# Designing a minibinder for a streptococcal helix-turn-helix protein

The target is a sigma factor-like helix-turn-helix DNA-binding protein from Streptococcus.

Target sequence: MLDFLPDNSRHSNPLESIIYEEDMKIIYQTIDEFDDIEQTIIFGYFFEDKKFTQLAREVHLSDKTVKRRLEKSLKLLREKLEE

Starting binder: SEEATKKFLAKIYKKLKKAAKKKIAKKIAKKPSGKLSLNEVLEIIEEVFEEFAEEIEDEELKEIFKKNRGLLFRKLIVFYLDLLLEEIKEADDD

The two are predicted to dock like this:
């Protein structure tokens, strides 16, 4: 009947880790709102260590377009974090 | 005082940025791609914060650091984003 408590145990550290978790939430929420192509570019560039030429082939865009889209996405993230 | 707090935070950010930059450069040197994943950057920032927190002996300064951890985190992420934007701008050959 009960028994589903979220597993939220965290060490009681004097540093307030919950604050930067909220900032990470902003980052992930911002990325989640990007279209599929931009998400593929961001994750491929950051998590999979792909170069612009490889990403361009995967998303069927020019190297210049991939570079420009990534620059725009990073600038939007930067602006969100400075608010 | 409020002025002392602002000076302390500016000094802290400078130290944290220098330490993060050193760890980033060291880890990038081991990577064939020449860049770090987001998770690797977050681990570096957490390490830098933990190391600095252990250095603070003054309880008042320790509290100031704790209260402003989120601000300092955001400034370090912005610093990393600026590094990436510079790298992307210089990657014109393809």
């Amino acid at each position: 009947m009960l028994d589903f408590l979220p597993d939220n145990s965290r060490h009681s550290n004097p540093l307030e880790s919950i604050i930067y978790e909220e900032d990470m939430k902003i980052i992930y929420q911002t990325i989640d709102e990007f279209d599929d192509i931009e998400q593929t570019i961001i994750f491929g560039y950051f998590f999979e260590d792909k170069k612009f030429t490889q990403l361009a082939r995967e998303v069927h865009l020019s190297d210049k377009t991939v570079k420009r889209r990534l620059e725009k996405s990073l600038k939007l993230l930067r602006e969100k974090l400075e608010e | 005082s409020e002025e002392a707090t602002k000076k302390f935070l500016a000094k802290i950010y400078k130290k944290l940025k220098k330490a993060a930059k050193k760890k980033i450069a060291k880890k990038i040197a081991k990577k064939p791609s020449g860049k770090l994943s987001l998770n690797e950057v977050l681990e570096i920032i957490e390490e830098v914060f933990e190391e600095f927190a252990e250095e603070i002996e003054d309880e008042e300064l320790k509290e100031i650091f704790k209260k402003n951890r989120g601000l300092l985190f955001r400034k370090l992420i912005v610093f990393y984003l600026d590094l990436l934007l510079e790298e992307i701008k210089e990657a014109d050959d393809d």

Everything said here about binding comes from computed structures and predicted outcomes, not from measurements.

## Helix 3 and the edges of the interface

The first candidate makes three mutations in the binder's helix 3: R69E, E87Q and K89M. The original residues only graze the target, R69 at E16 and Y20, E87 at Y45, and K89 at K67 and E71. The combination is predicted to impair binding, so the starting design remains the current lead. E69 rests on target I19, Q87 makes no lasting contact, and binder I77 loses target L81. Placing an acid near target E16 may contribute.

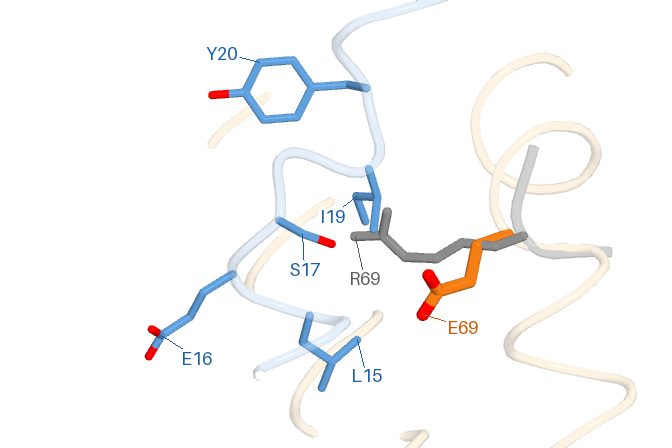
R69E near target E16, I19 and Y20, with the old side chain gray, the new one orange and target residues blue. These views use one predicted model apiece and draw its polar contacts as dashes; some don't hold up in repeat predictions, and the text doesn't count them.

Next come K66E, R69H and F73L. Binder K66 has no stable partner, R69 brushes target E16 and Y20, and F73 packs against target Y20 and D23. This candidate underperforms in silico. H69 now lies against Y20 and L73 keeps both of the phenylalanine's partners, so the contacts offer no clear explanation.

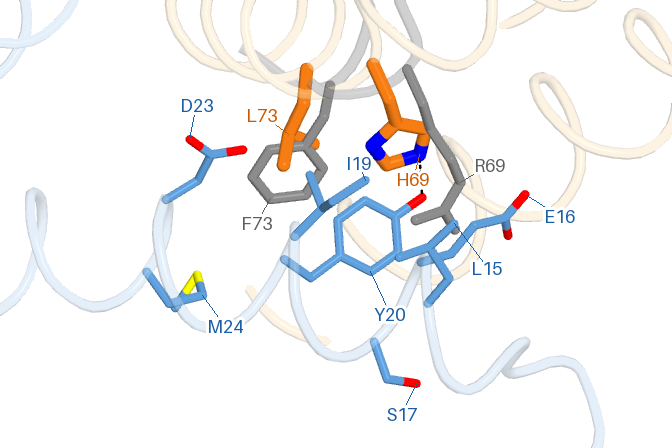
F73L and R69H beside target E16, I19, Y20 and D23.

L36M and E87R alter a binder loop residue that skims target F46 and a helix 3 residue that skims target Y45. The pair is expected to hurt. The complex cannot be modelled with confidence, and such light original contacts do not reveal why.

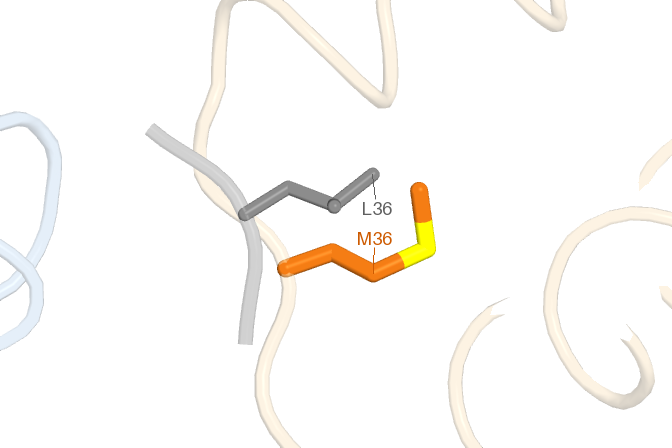
L36M, with no target residue near enough to draw.

Another candidate combines E46F, R69F and R74A. Binder E46 and R69 lie loosely by target Y20, whereas R74 forms a salt bridge with target D23 and packs on target L81. It comes out far behind in the prediction, with no reliable binding geometry. Alanine cannot pair with D23, a plausible cost, though the two new phenylalanines may share the blame.

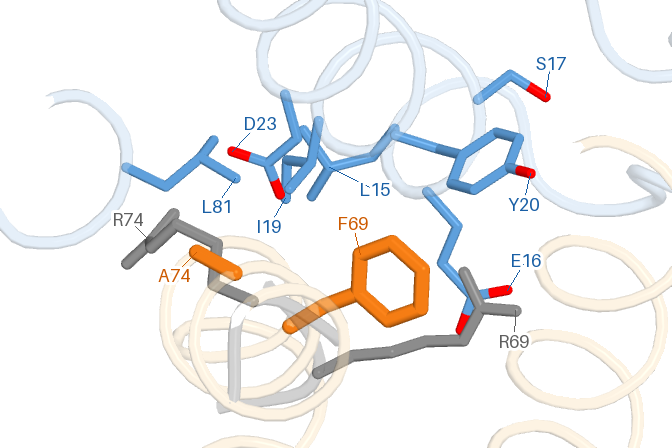
R69F and R74A near target E16, Y20, D23 and L81.

## The central face and its neighboring loop

V78Y and D82Y replace adjacent turns of helix 3. Binder V78 packs against target R78 and E82, while D82 makes a salt bridge to that same arginine. The mutations are predicted to destabilize the complex severely, leaving its arrangement uncertain. Two bulky rings may crowd this surface, and neither supplies a negative charge for target R78.

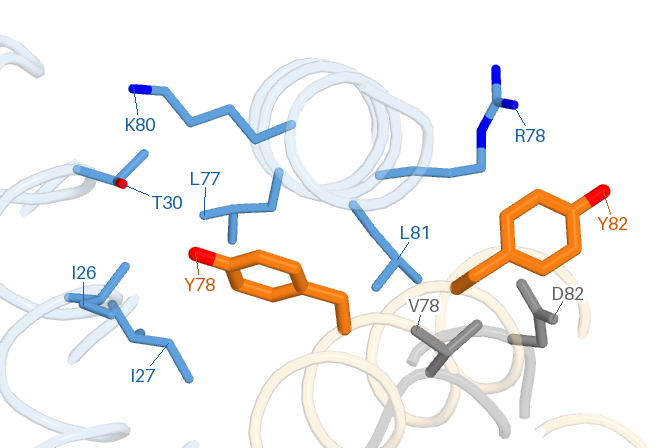
V78Y and D82Y near target I27, L77, R78 and L81.

In K35A, G70L and R74S, the binder's loop and helix 3 change together. K35 hydrogen-bonds to the backbone of target Y45, D49 and K50, G70 sits lightly by target I19 and D23, and R74 pairs with D23. The candidate underperforms badly in silico, and its placement is unresolved. Shortening two long polar side chains probably costs contacts, and leucine may need room that glycine does not.

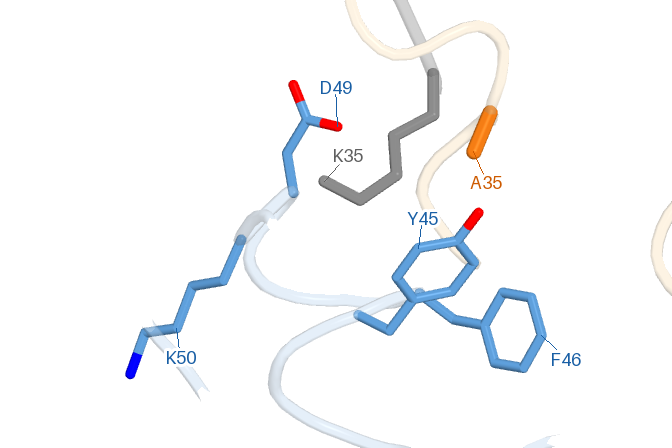
K35A beside target Y45, F46, D49 and K50.

L42Y, L81K and I88R all replace hydrophobic binder residues. L42 meets target M24, L81 meets target L77 and R78, and I88 nestles among target Y45, F52, K67, L70 and E71. Together they are expected to hurt greatly. No trustworthy complex emerges, perhaps because burying charges against largely nonpolar surfaces carries a high desolvation cost.

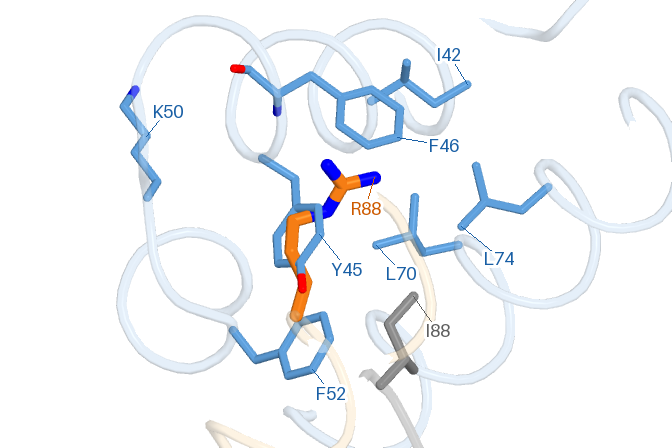
I88R, overlaid on the earlier design's pose, near target Y45, F46, F52, L70 and L74.

The following candidate pairs D82Q with I88W, changing the binder's salt bridge to target R78 and its occupant of the pocket around target Y45, F52 and L70. It falls far behind in the prediction, without a dependable pose. Glutamine lacks the charge and tryptophan may overfill the pocket, but their effects cannot be separated.

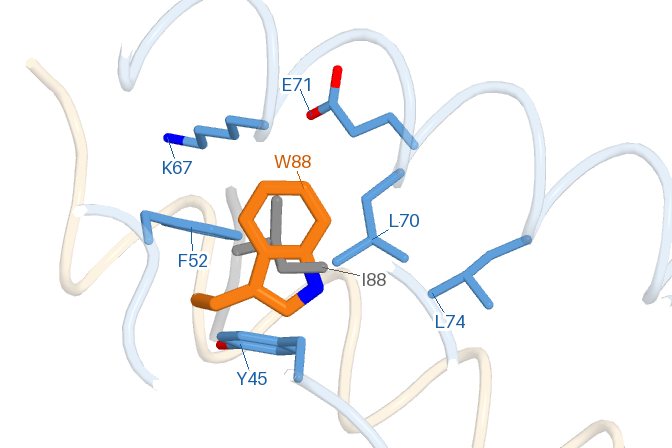
I88W among target Y45, F52, K67, L70, E71 and L74.

N39W changes a helix 2 residue with no lasting target contact, while D82Y again replaces the binder's partner for target R78. This is predicted to impair binding sharply, and the docking is uncertain. Every candidate lacking D82 has fared very poorly, which suggests that the salt bridge matters, although each carries another mutation.

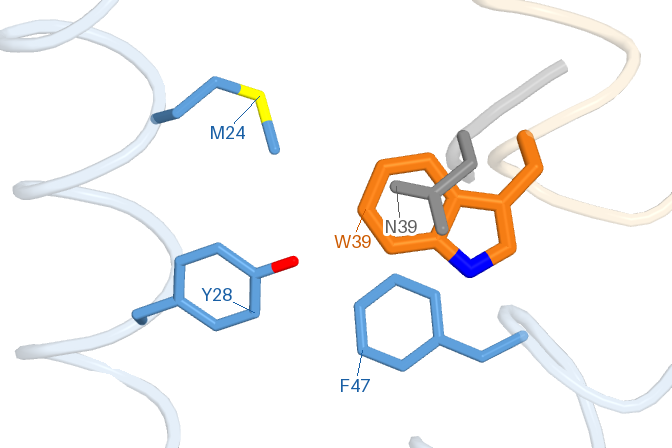
N39W near target M24, Y28 and F47.

K31N and L85E affect separate patches. Binder K31 forms a salt bridge with target D49, and L85 packs against target E71, L74 and K75. The candidate underperforms in silico and yields no convincing arrangement. Asparagine gives up a charge pair, while glutamate would bring an acid beside target E71 and L74; either could be costly.

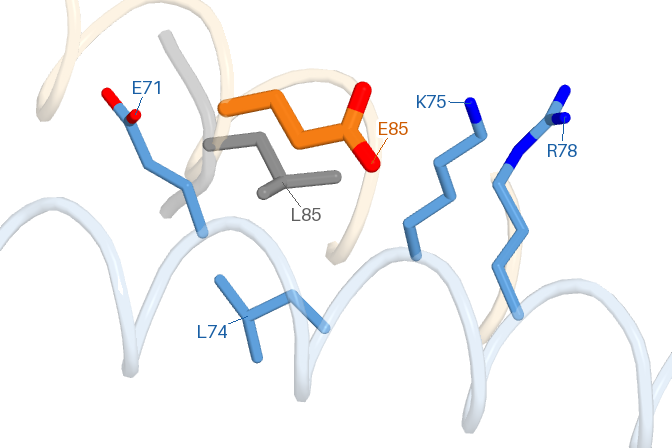
L85E facing target E71, L74, K75 and R78.

## The loops and the patch around target D23

L36Y and A91I enlarge two binder loop residues that just reach target F46 and K67, respectively. Predicted binding is essentially unchanged, and neither mutation is kept. Y36 finds no regular partner and I91 only grazes target F52, so the extra bulk apparently buries little surface.

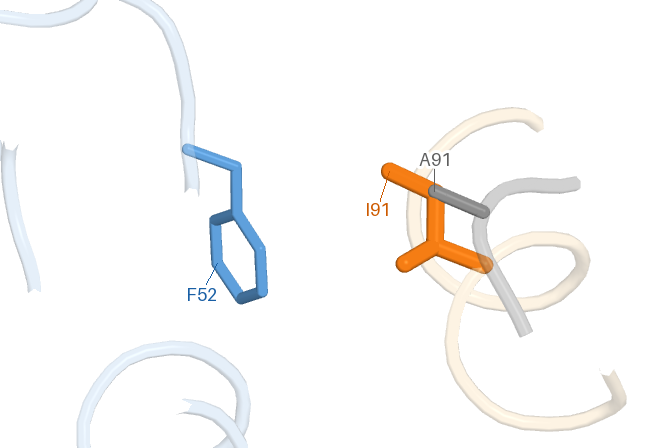
A91I beside target F52.

K35N, R69K and K89N come next. Binder K35 grips the target backbone at Y45, D49 and K50, while R69 and K89 make glancing contacts around target E16 and E71. The candidate comes out about level in the prediction, so the current lead stands. N35 keeps only its packing on Y45, but K69 forms a salt bridge with E16 and rests on target I19. Gains and losses may cancel.

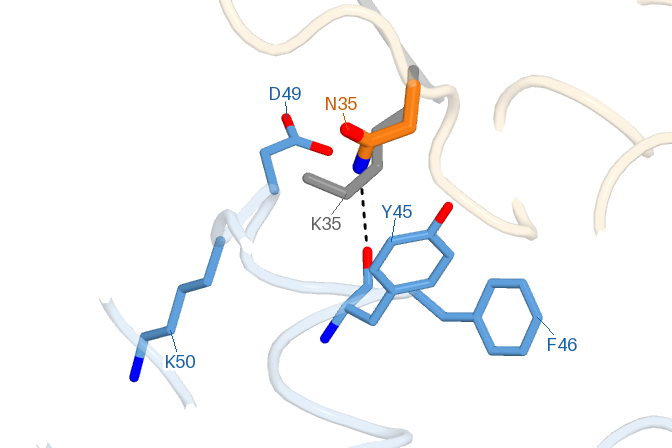
K35N beside target Y45, F46, D49 and K50.

F73H is a single mutation at the binder ring that packs on target Y20 and D23. It is predicted to improve binding greatly and becomes the current lead. H73 packs on target I19 and D23 and hydrogen-bonds to D23. Binder R69 also gains a salt bridge with target E16, and I77 shifts from target L81 to D23. Histidine likely suits this spot because it can both pack and satisfy a carboxylate, whereas phenylalanine and leucine can only pack.

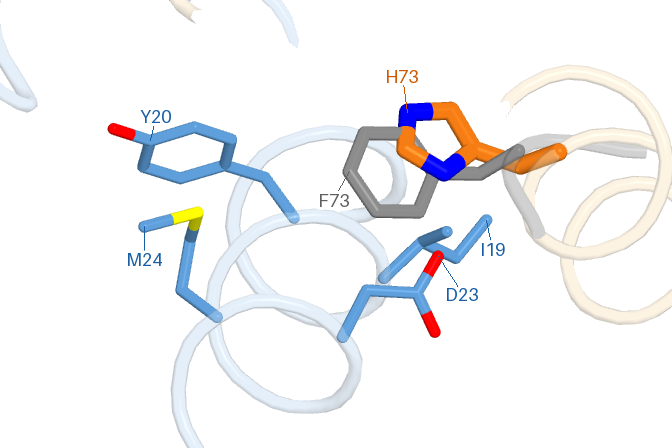
F73H among target I19, Y20, D23 and M24.

Y80F removes just the hydroxyl from a helix 3 tyrosine that lightly touches target F46. The candidate lands far behind the current lead in the prediction. F80 makes no consistent contact, binder K31 and S33 both lose target D49, and binder L38 loses target M24. Direct contacts hardly account for this; the tyrosine may help position the binder's own loop and helix 2.

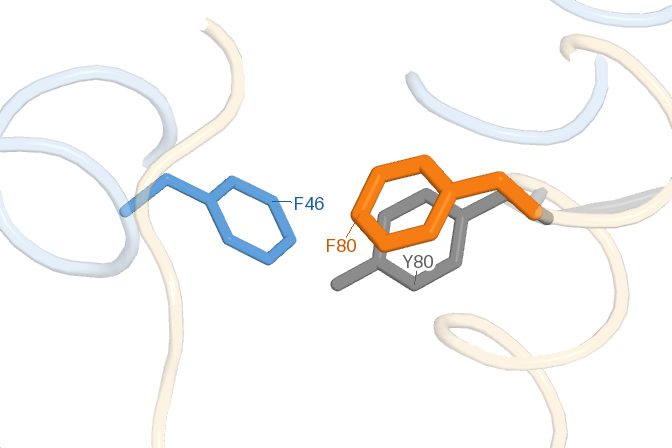
Y80F beside target F46.

D93N neutralizes a residue in the binder's tail that brushes target F52 and T53. It is expected to make little difference and is not retained. N93 has no persistent partner, suggesting that this charge contributes little.

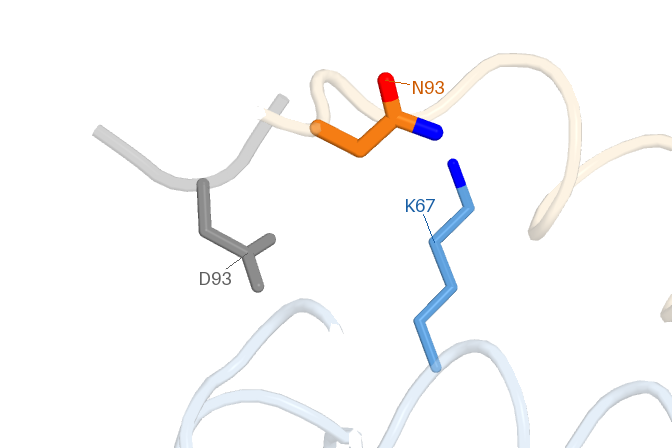
D93N near target K67, with the old binder overlaid on the new pose.

## The hydrophobic face and its rim

L38H, R69L and I88M change three engaged binder residues. L38 packs on target M24 and F47, R69 pairs with target E16, and I88 contacts target F52, K67 and L70. The set is predicted to destabilize the complex substantially. H38 moves to target Y45 and D49, L69 packs on target L15 and I19 without a salt bridge, and M88 stays in the pocket. Binder K31, S33 and K35 lose polar contacts, so a displaced loop may be part of the cost.

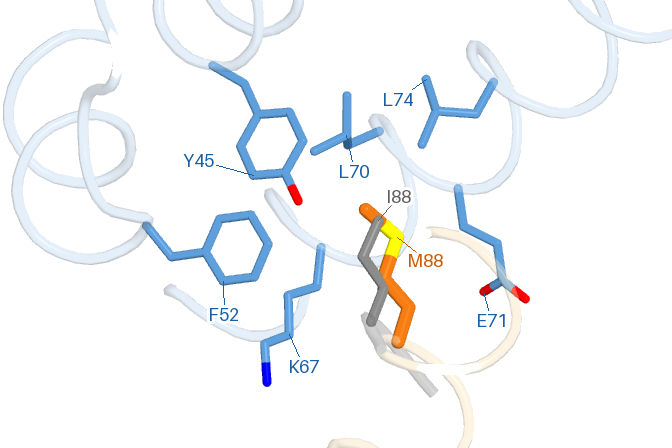
M88, from I88M, among target Y45, F52, K67, L70, E71 and L74.

Y80T and L85I replace the binder tyrosine skimming target F46 and the leucine lying on target E71, L74 and K75. The pair underperforms by a wide margin in silico. I85 keeps L74 and K75, while T80 has no firm contact. The same links to target D49 and M24 disappear as with Y80F, suggesting that position 80 needs both the ring and its hydroxyl.

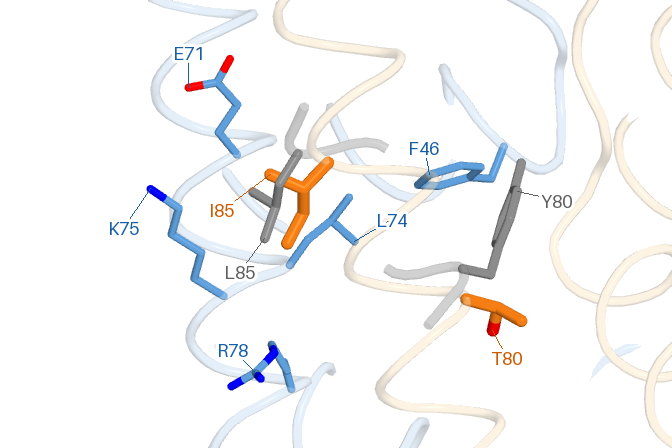
L85I and Y80T near target F46, E71, L74, K75 and R78.

K35H and A91W put rings into two binder loops. In the current lead, K35 hydrogen-bonds to the backbone of target Y45 and pairs with target D49, while A91 scarcely reaches target F52 and K67. This candidate comes out ahead in the prediction, and both mutations are carried forward. H35 gives up the salt bridge but keeps the hydrogen bond and packing. W91 packs on F52 and K67, with a backbone hydrogen bond to K67. Tryptophan may cover surface that alanine and isoleucine cannot, though neither mutation is tested alone.

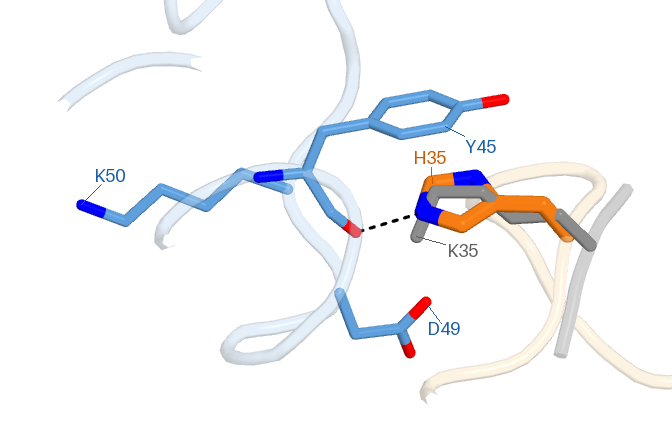
K35H beside target Y45, D49 and K50.

P32E, E50R and K89E alter charges on the binder's periphery. P32 grazes target K51, E50 has no regular partner, and K89 brushes target K67 and E71. The trio is expected to help and joins the current lead. The mutated residues' contacts do not explain why: E32 still only grazes K51, R50 stays unengaged, and E89 sits near the like-charged E71. The benefit may be indirect, since binder I88 adds packing on target Y45 and E71 and W91 reaches target T53, although binder L84 loses target L74.

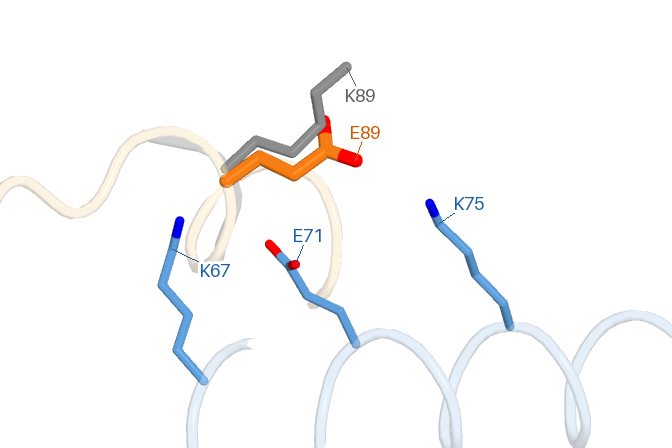
K89E near target K67, E71 and K75.

The best design overall carries P32E, K35H, E50R, F73H, K89E and A91W. It far outperforms the starting binder in silico, and its interface is modelled with confidence.

Final binder: SEEATKKFLAKIYKKLKKAAKKKIAKKIAKKESGHLSLNEVLEIIEEVFREFAEEIEDEELKEIFKKNRGLLHRKLIVFYLDLLLEEIEEWDDD

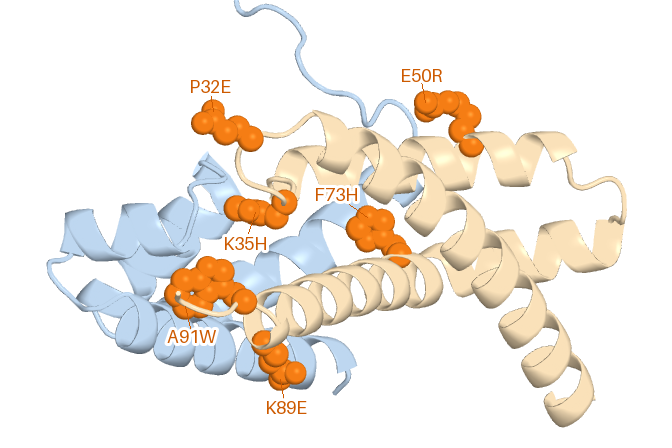
The final complex, with the target pale blue, the binder pale orange and side chains that differ from the start as orange spheres.

## What this target wants from a binder

The predictions favor a hydrophobic stripe along helix 3, bordered by matched polar groups. Binder V78, L81, L84, L85 and I88 cover the surface around target Y45, F46, L70, L74, L77 and L81, while binder L38 packs on target M24, I27 and F47. Moderately sized aliphatic residues appear to suit these positions. At the rim, there is room for a large aromatic at binder position 91, against target F52 and K67.

The clearest single preference is histidine at binder position 73, where it packs and hydrogen-bonds to target D23. The models also favor positive residues at binder positions 31, 69 and 74, facing target D49, E16 and D23, and an acid at 82 facing target R78. Binder S33 and H35 hold the target backbone at D49 and Y45.

The predictions argue against replacing binder Y80, even with phenylalanine. They also discourage charges or bulky rings in the hydrophobic stripe and removal of the salt bridges at binder positions 74 and 82, though these warnings rest on combined mutations.